Designing a nanobody against a cyanobacterial nucleotidyltransferase

Our target was a nucleotidyltransferase from Cyanobacteriota, with this sequence: MSSRTWKLRVRDILIAIESIRQRTSGLTYEAFSKNETLVDSILYKYVVIGEAARQIPEEIQKLAPDVPWRLMNDIRNVIAHEYFQVRLDIVWQGIHEELPLLVEPLQHLLESEAED

Our starting nanobody, numbered sequentially along its chain, was this: QVQLVESGGGLVQAGGSLRLSCAVSGRTISRYIMGWFRQAPGKEREFVAGISRSGRYTYVADSAKGRFTISRDNAKNSVYLQMDSLKPEDTALYYCAALSPGLLYDYPDEDYYDYWGQGTQVTVSS

Folding the sequences together gives this model.
């Protein structure tokens, strides 16, 4: 995979994270959990994140070791098999506790000189 | 390498209180969701309480709700379990555990926890 291609996948992750933030901004958990359309859109963004992460080469992933790449790679499979059993309180916590922590390492990865 | 060391266990009379501590070394605790589990003699290990990385979200098992409080101090790299109104059935070996979160996990499911302490004994006499 060329350096341009994996950088596009990193940007896809960052765009999905920002989209999730914008769509959930100012909500309570109760409002989030009762909005079925919003929940479905957030879960779709999770799938986008997982699929983009899966397409980033392992040697590039190693440059950002604090990102949980293996667990992100599995997101699509978890959602596809357990969609109606996904715990919304865990999704909500991920939105507020986990996704923001991915932004800085992924931005630093885009600034990397690992072009080969 | 992450190492977890529990302390603060001991013998206490029913109705009493104990505070368990878990000191984490090797990496900063801020990277982990933390949990407390316990195992009574002859029983399977069970979830007691869990706490998110920031400490903003906590979960307490029904058997301990209202009596136990989990907290963390990321600056001291430590997690705590305050146990009040102790009962003889709280007698168990108490384990601290650390979970490296992805985006989907389950606090009570011990299979998500990557690192475990050796445990500290709590004994509650009637």
């Amino acid at each position: 995979m060329s350096s341009r291609t994996w950088k596009l996948r990193v940007r896809d992750i960052l765009i999905a994270i920002e989209s999730i933030r914008q769509r959930t901004s100012g909500l309570t958990y109760e409002a989030f959990s009762k909005n079925e359309t919003l929940v479905d859109s957030i879960l779709y963004k999770y799938v986008v994140i997982g699929e983009a992460a899966r397409q980033i080469p392992e040697e590039i992933q190693k440059l950002a070791p604090d990102v949980p790449w293996r667990l992100m790679n599995d997101i699509r499979n978890v959602i596809a098999h357990e969609y109606f059993q996904v715990r919304l309180d865990i999704v909500w916590q991920g939105i507020h506790e986990e996704l923001p922590l991915l932004v800085e390492p992924l931005q630093h990865l885009l600034e990397s000189e690992a072009e080969d | 390498q992450v190492q977890l060391v529990e302390s603060g266990g001991g013998l206490v009379q029913a109705g009493g209180s104990l505070r368990l501590s878990c000191a984490v070394s090797g990496r900063t605790i801020s990277r982990y969701i933390m949990g407390w589990f316990r195992q009574a003699p002859g029983k399977e290990r069970e979830f007691v309480a869990g706490i998110s990385r920031s400490g903003r979200y906590t979960y307490v098992a029904d058997s301990a709700k209202g009596r136990f409080t989990i907290s963390r101090d990321n600056a001291k790299n430590s997690v705590y379990l305050q146990m009040d109104s102790l009962k003889p059935e709280d007698t168990a070996l108490y384990y601290c555990a650390a979970l490296s979160p992805g985006l989907l996990y389950d606090y009570p499911d011990e299979d998500y926890y990557d690192y475990w302490g050796q445990g500290t004994q709590v004994t509650v006499s009637s």

Every structure and every effect on binding that I describe came from computation rather than experiment.

The first mutant changed the nanobody from R to K at position 31, S to R at position 100 and G to T at position 102; predicted target binding was diminished. Originally, R31 in CDR1 formed a salt bridge with the target's D66, while S100 and G102 in CDR3 only grazed the surface around its L71. The mutant could not be placed reliably, so no contacts explained the loss, and the starting design remained the parent sequence.

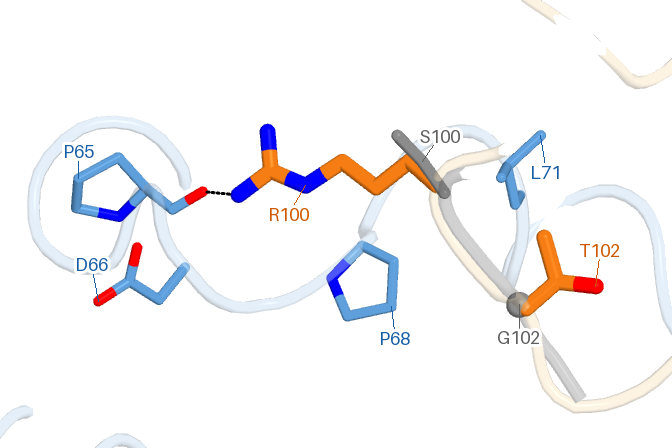
G to T at position 102 and S to R at position 100 near target D66, P68 and L71, with old side chains gray, new ones orange and target residues blue. Each close-up shows one of several predicted models, with close polar atoms joined by dashes; a bond that most other predictions lack is treated as absent in the text.

Next, S to F at position 100, L to Y at position 104 and Y to F at position 105 raised predicted binding. The binder's F100 rested against target D66. Its Y104 traded leucine's contacts with target Y46 and I79 for I75, V86, I90 and V91, kept V78, and hydrogen bonded to the R87 backbone. Binder position 105 stayed against target I90. Broader packing plausibly helped, and these substitutions went forward together.

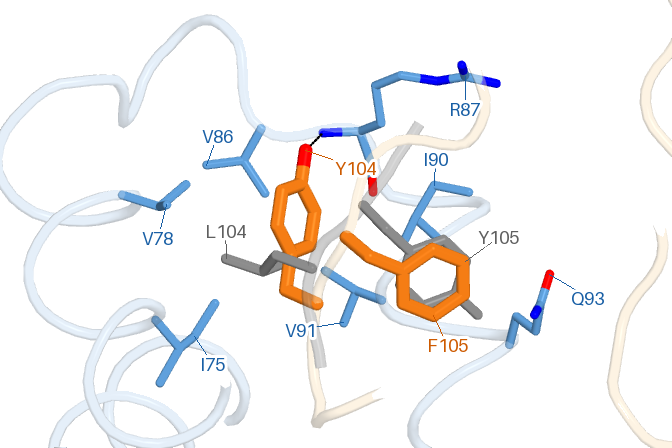
L to Y at position 104 and Y to F at position 105, with target I75, V78, R87 and I90.

What S to N at position 54, R to Y at position 56 and G to S at position 102 produced was much weaker predicted binding. In the parent sequence, S54 in CDR2 hydrogen bonded to target E97, which the binder's R56 only brushed. That bond may have suffered, but the mutant's position was too uncertain to tell, and it was dropped.

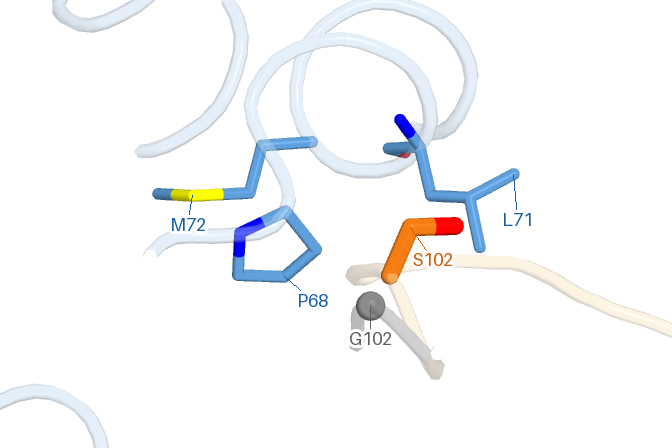
G to S at position 102, overlaid on the earlier pose beside target P68, L71 and M72.

With S to T at position 52 and F to K at position 100, predicted affinity was far lower than for the parent sequence. The binder's S52 had touched target Q93 and hydrogen bonded to E97, while its F100 had leaned on target D66. Lysine might seem a natural partner for that aspartate, but no dependable structure emerged to show such a pairing. Neither substitution was kept.

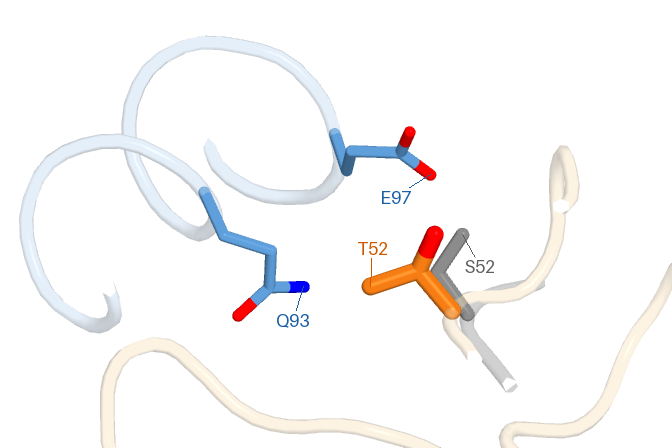
S to T at position 52, beside target Q93 and E97.

The expected effect on affinity of S to A at position 54 and F to P at position 100 was detrimental. Lacking a hydroxyl, the binder's A54 held target E97 through a backbone hydrogen bond, and its P100 left target D66 and merely grazed L71. A new backbone hydrogen bond between binder R56 and target E97 apparently did not compensate, so the parent sequence stood.

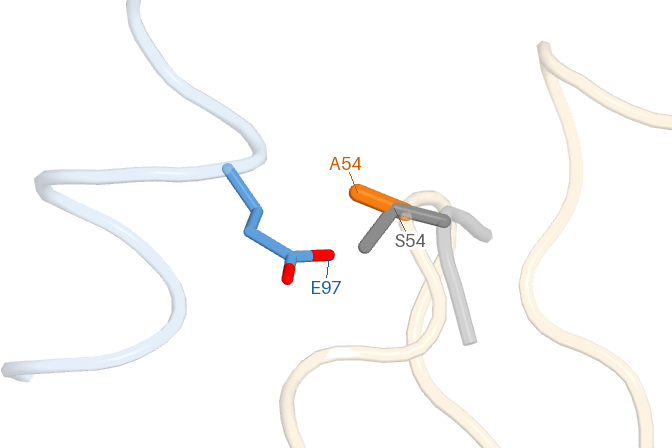
S to A at position 54, beside target E97.

Another mutant carried S to D at position 54 and F to W at position 100; modelled binding was sharply diminished, and it was discarded. Aspartate put a negative charge where serine had bonded to target E97, and tryptophan added bulk beside target D66. Repulsion or crowding seemed possible, though there was no trustworthy pose to check.

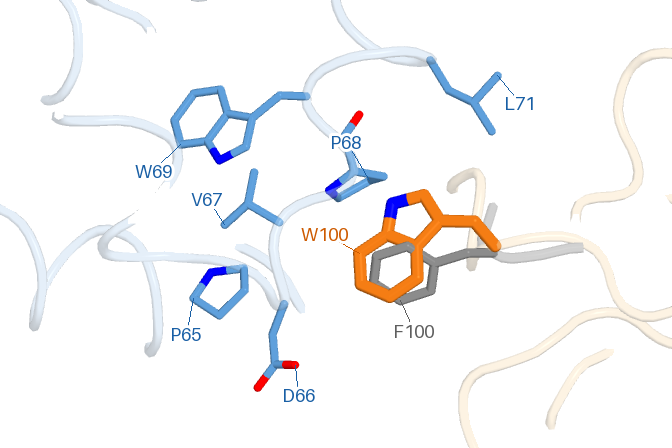
F to W at position 100, overlaid on the earlier pose near target D66, P68 and W69.

In the following mutant, S to T at position 54 and Y to Q at position 107 greatly lowered predicted binding. Threonine kept a hydroxyl for target E97 but added a methyl group, while glutamine replaced a ring that had lain against target I90 and hydrogen bonded to Q93. The complex was too uncertain to assign blame, and both were left behind.

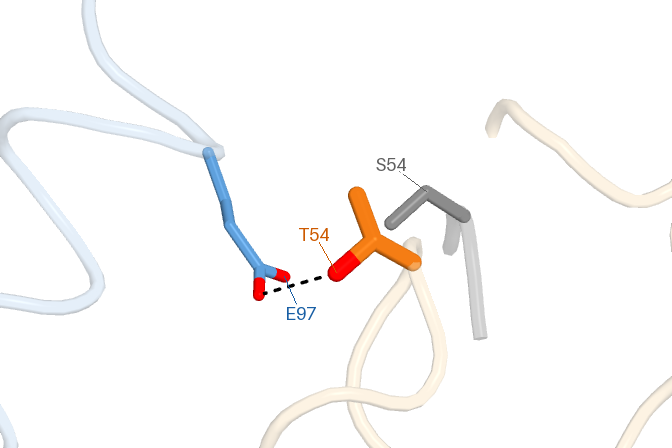
S to T at position 54, next to target E97.

What G to S at position 102 and P to E at position 108 produced was tighter predicted binding, and both joined the parent sequence. The binder's S102 settled against target L71, which glycine had scarcely reached, while its E108 found no steady partner. Elsewhere, binder R53 hydrogen bonded to the target's E97 backbone and binder L103 reached target L102, although binder D106 lost its salt bridge to target R87. Notice that this same serine had appeared in a losing mutant, which suggested that its companions at positions 54 and 56 had been the trouble.

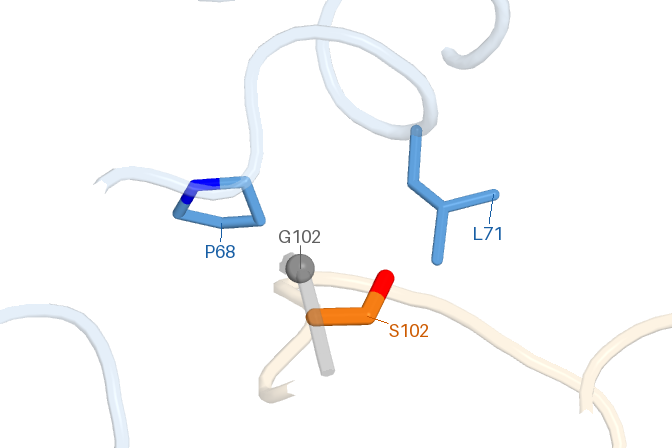
G to S at position 102, with target P68 and L71.

With S to Q at position 52, L to W at position 103 and D to Y at position 114, computed affinity fell far below that of the parent sequence. The binder's small S52 had bonded to target E97, its L103 had nestled against target E98, L99 and L102, and its D114 had paired with target R70. Larger side chains may not have fitted, but no reliable model showed this, and none was retained.

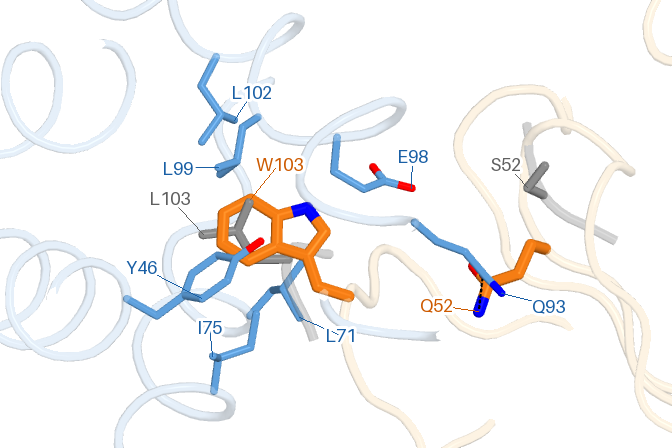
L to W at position 103 and S to Q at position 52, with target Q93, E98, L99 and L102.

For Y to F at position 57, Y to V at position 104 and Y to R at position 112, the expected effect on affinity was strongly detrimental. These tyrosines had covered, respectively, the target's W92, Q93 and E97, its hydrophobic patch around I75 and V78, and its L71. Valine was perhaps too short for that patch, although the new contacts could not be established. The parent sequence stayed.

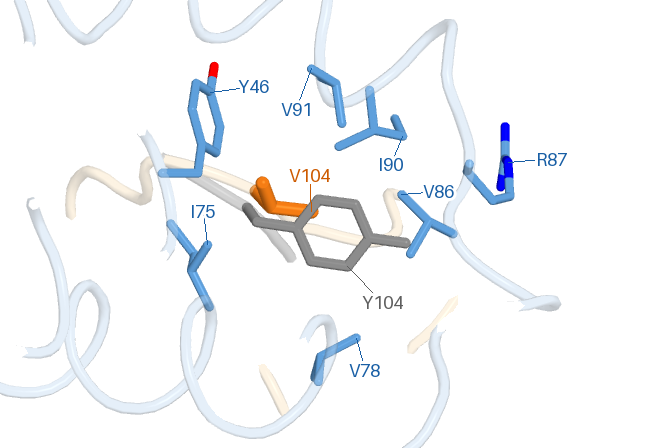
Y to V at position 104, among target Y46, I75, V78 and I90.

Then came P to D at position 101, Y to W at position 104 and F to Y at position 105; predicted binding was greatly diminished, and again nothing was kept. The binder's P101 had skimmed target P68 and E98, so aspartate risked meeting a like charge, while tryptophan may have overfilled the patch around target V78. Without a credible pose, these remained guesses.

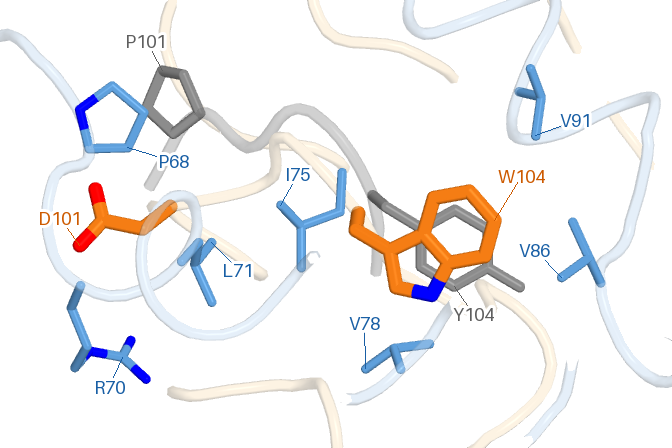
Y to W at position 104 and P to D at position 101, near target P68, L71, I75 and V78.

Together, R to K at position 56, F to I at position 100 and P to F at position 101 raised predicted binding and were carried forward. The binder's F101 spread across target P68, E98, L101 and L102, and its S102 gained hydrogen bonds to target Q93 and E98. Its K56 still only brushed target E97, its I100 had no lasting partner, and its R31 lost the salt bridge to target D66. The new ring, covering a largely nonpolar surface, may have contributed, though it was not tested alone.

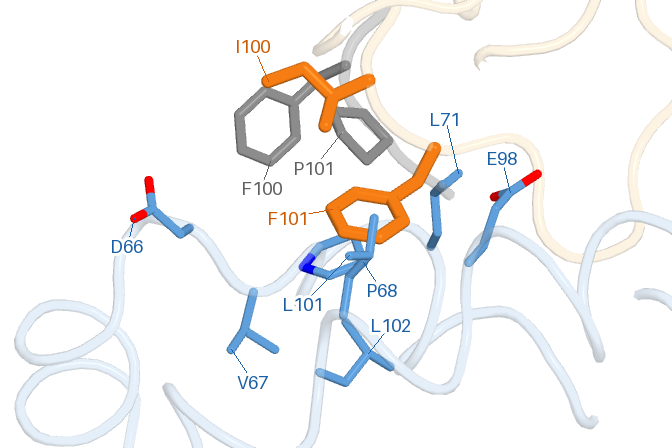
P to F at position 101 and F to I at position 100, with target D66, P68, E98, L101 and L102.

What F to L at position 101, Y to L at position 104 and Y to F at position 112 produced was weaker predicted binding. Leucine at 101 no longer reached the target's L101. Leucine at 104 lay against target Y46, V78 and I79 but gave up tyrosine's hydrogen bond, by then to the target's L71 backbone. The binder's F112 kept target L71 and lost R70. New packing by binder F105 apparently fell short of repaying this, and the mutant was set aside.

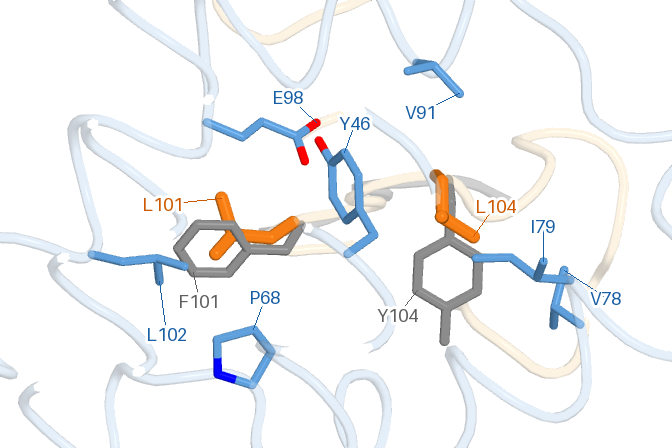
Y to L at position 104 and F to L at position 101, with target Y46, P68, V78, I79 and L102.

With K to R at position 56, F to L at position 101 and E to Y at position 108, predicted affinity was far lower than for the parent sequence, which stayed in place. Position 56 changed little, and binder Y108 gained a hydrogen bond to target R87. But leucine at 101 held only target P68, and the binder's S102 and L103 lost backbone hydrogen bonds to target E98. Both losses involving this leucine suggested that phenylalanine helped seat the loop.

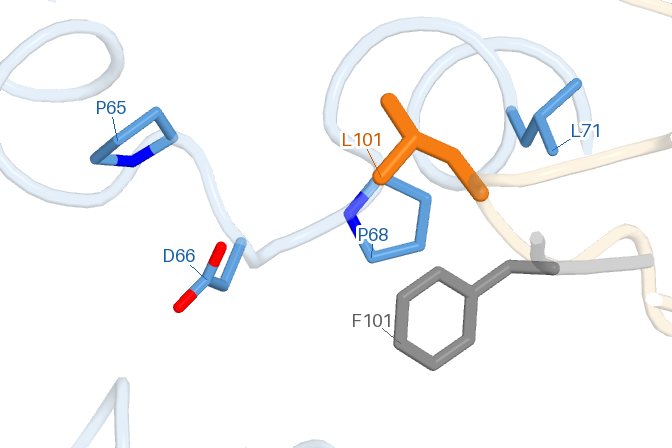
F to L at position 101 near target D66, P68 and L71, with the old binder overlaid on the new pose.

The expected effect on affinity of I to T at position 33, F to Y at position 101 and L to W at position 103 was strongly detrimental, and all were rejected. The binder's I33 had hardly reached target E98, whereas its L103 had rested on target L71 and made a backbone hydrogen bond with E98. An added hydroxyl at 101 or extra bulk at 103 may have unsettled the loop, but the structure was too uncertain to say.

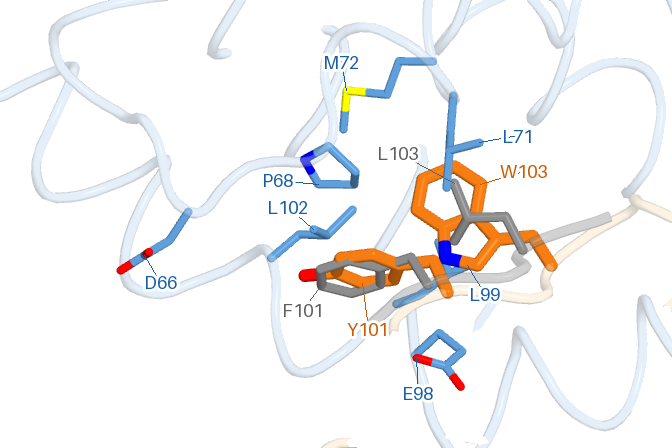
L to W at position 103 and F to Y at position 101, near target P68, L71, E98 and L102.

The next mutant carried I to R at position 100 and Y to L at position 104; predicted binding was enhanced, and both were adopted. Where isoleucine had lacked a partner, the binder's R100 formed a salt bridge with target D66. Its L104 fitted against target Y46, I75 and I79, and its F105 gained packing against target D74 and I75. Both new residues had featured in losing mutants, so their value probably depended on their neighbours.

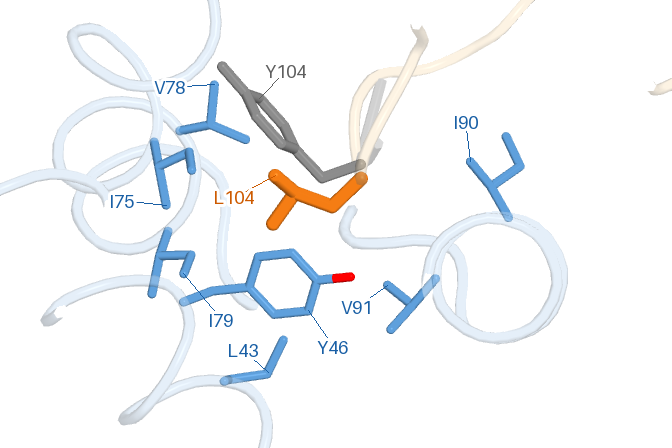
Y to L at position 104, among target Y46, I75, V78 and I79.

Then T to S at position 28, Y to I at position 107 and Y to R at position 112 raised predicted binding and entered the parent sequence. Binder position 28 had no consistent partner before or after. The binder's I107 kept target I90 but lost Q93, and its R112 only grazed target L71, where tyrosine had packed. These local contacts did not explain the gain, although elsewhere binder R53 picked up a salt bridge with target E98.

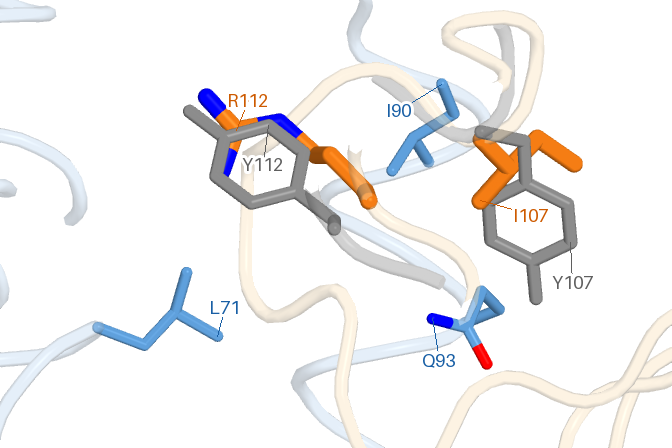
Y to I at position 107 and Y to R at position 112, with target L71, I90 and Q93.

What Y to L at position 59, F to R at position 105 and E to K at position 108 produced was much weaker predicted binding, so none was kept. The binder's L59 lost tyrosine's packing and hydrogen bond with target D89. Its R105 gained a salt bridge with target D74 but left I75. Its K108 put a positive charge beside target R87, where glutamate had by then formed a salt bridge, probably turning attraction into repulsion.

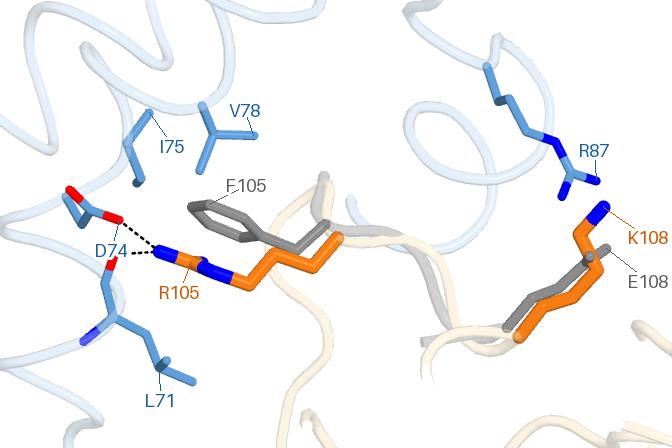
F to R at position 105 and E to K at position 108, with target L71, D74, V78 and R87.

The best design overall was therefore the parent sequence of that last mutant, predicted to bind far better than our starting nanobody: QVQLVESGGGLVQAGGSLRLSCAVSGRSISRYIMGWFRQAPGKEREFVAGISRSGKYTYVADSAKGRFTISRDNAKNSVYLQMDSLKPEDTALYYCAALRFSLLFDIEDEDRYDYWGQGTQVTVSS

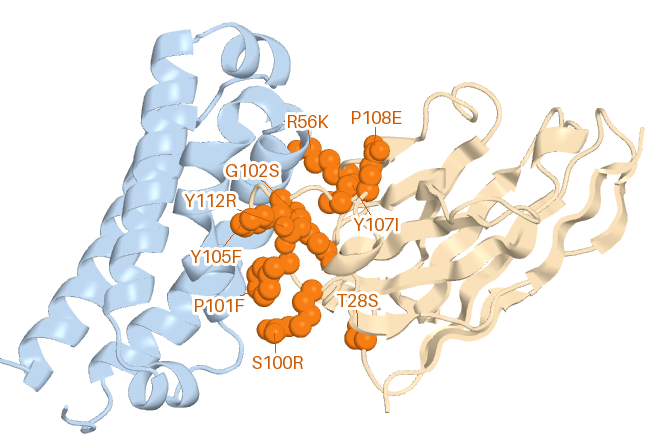
The whole final complex, with the target pale blue, the binder pale orange and side chains that differ from the start as orange spheres.

So what did this target want? The predictions favored a hydrophobic stretch in CDR3: binder F101 over target P68, L101 and L102, binder L103 on target L71, binder L104 and F105 around target I75, and binder I107 on target I90. They favored small serines at binder positions 52 and 54, bonding to target E97, and at 102, bonding to target Q93 and E98, with binder Y57 and Y59 against target W92 and D89. Around these sat complementary charges: binder R31 and R100 near target D66, binder R53 at target E98, and binder D106 and E108 at target R87.

Because substitutions always came in groups, the warnings were inferences. The predictions disfavored replacing the serines at binder positions 52 and 54, exchanging the phenylalanine at 101, putting tryptophan at 100, 103 or 104, and bringing a like charge up to target R87, E97 or E98.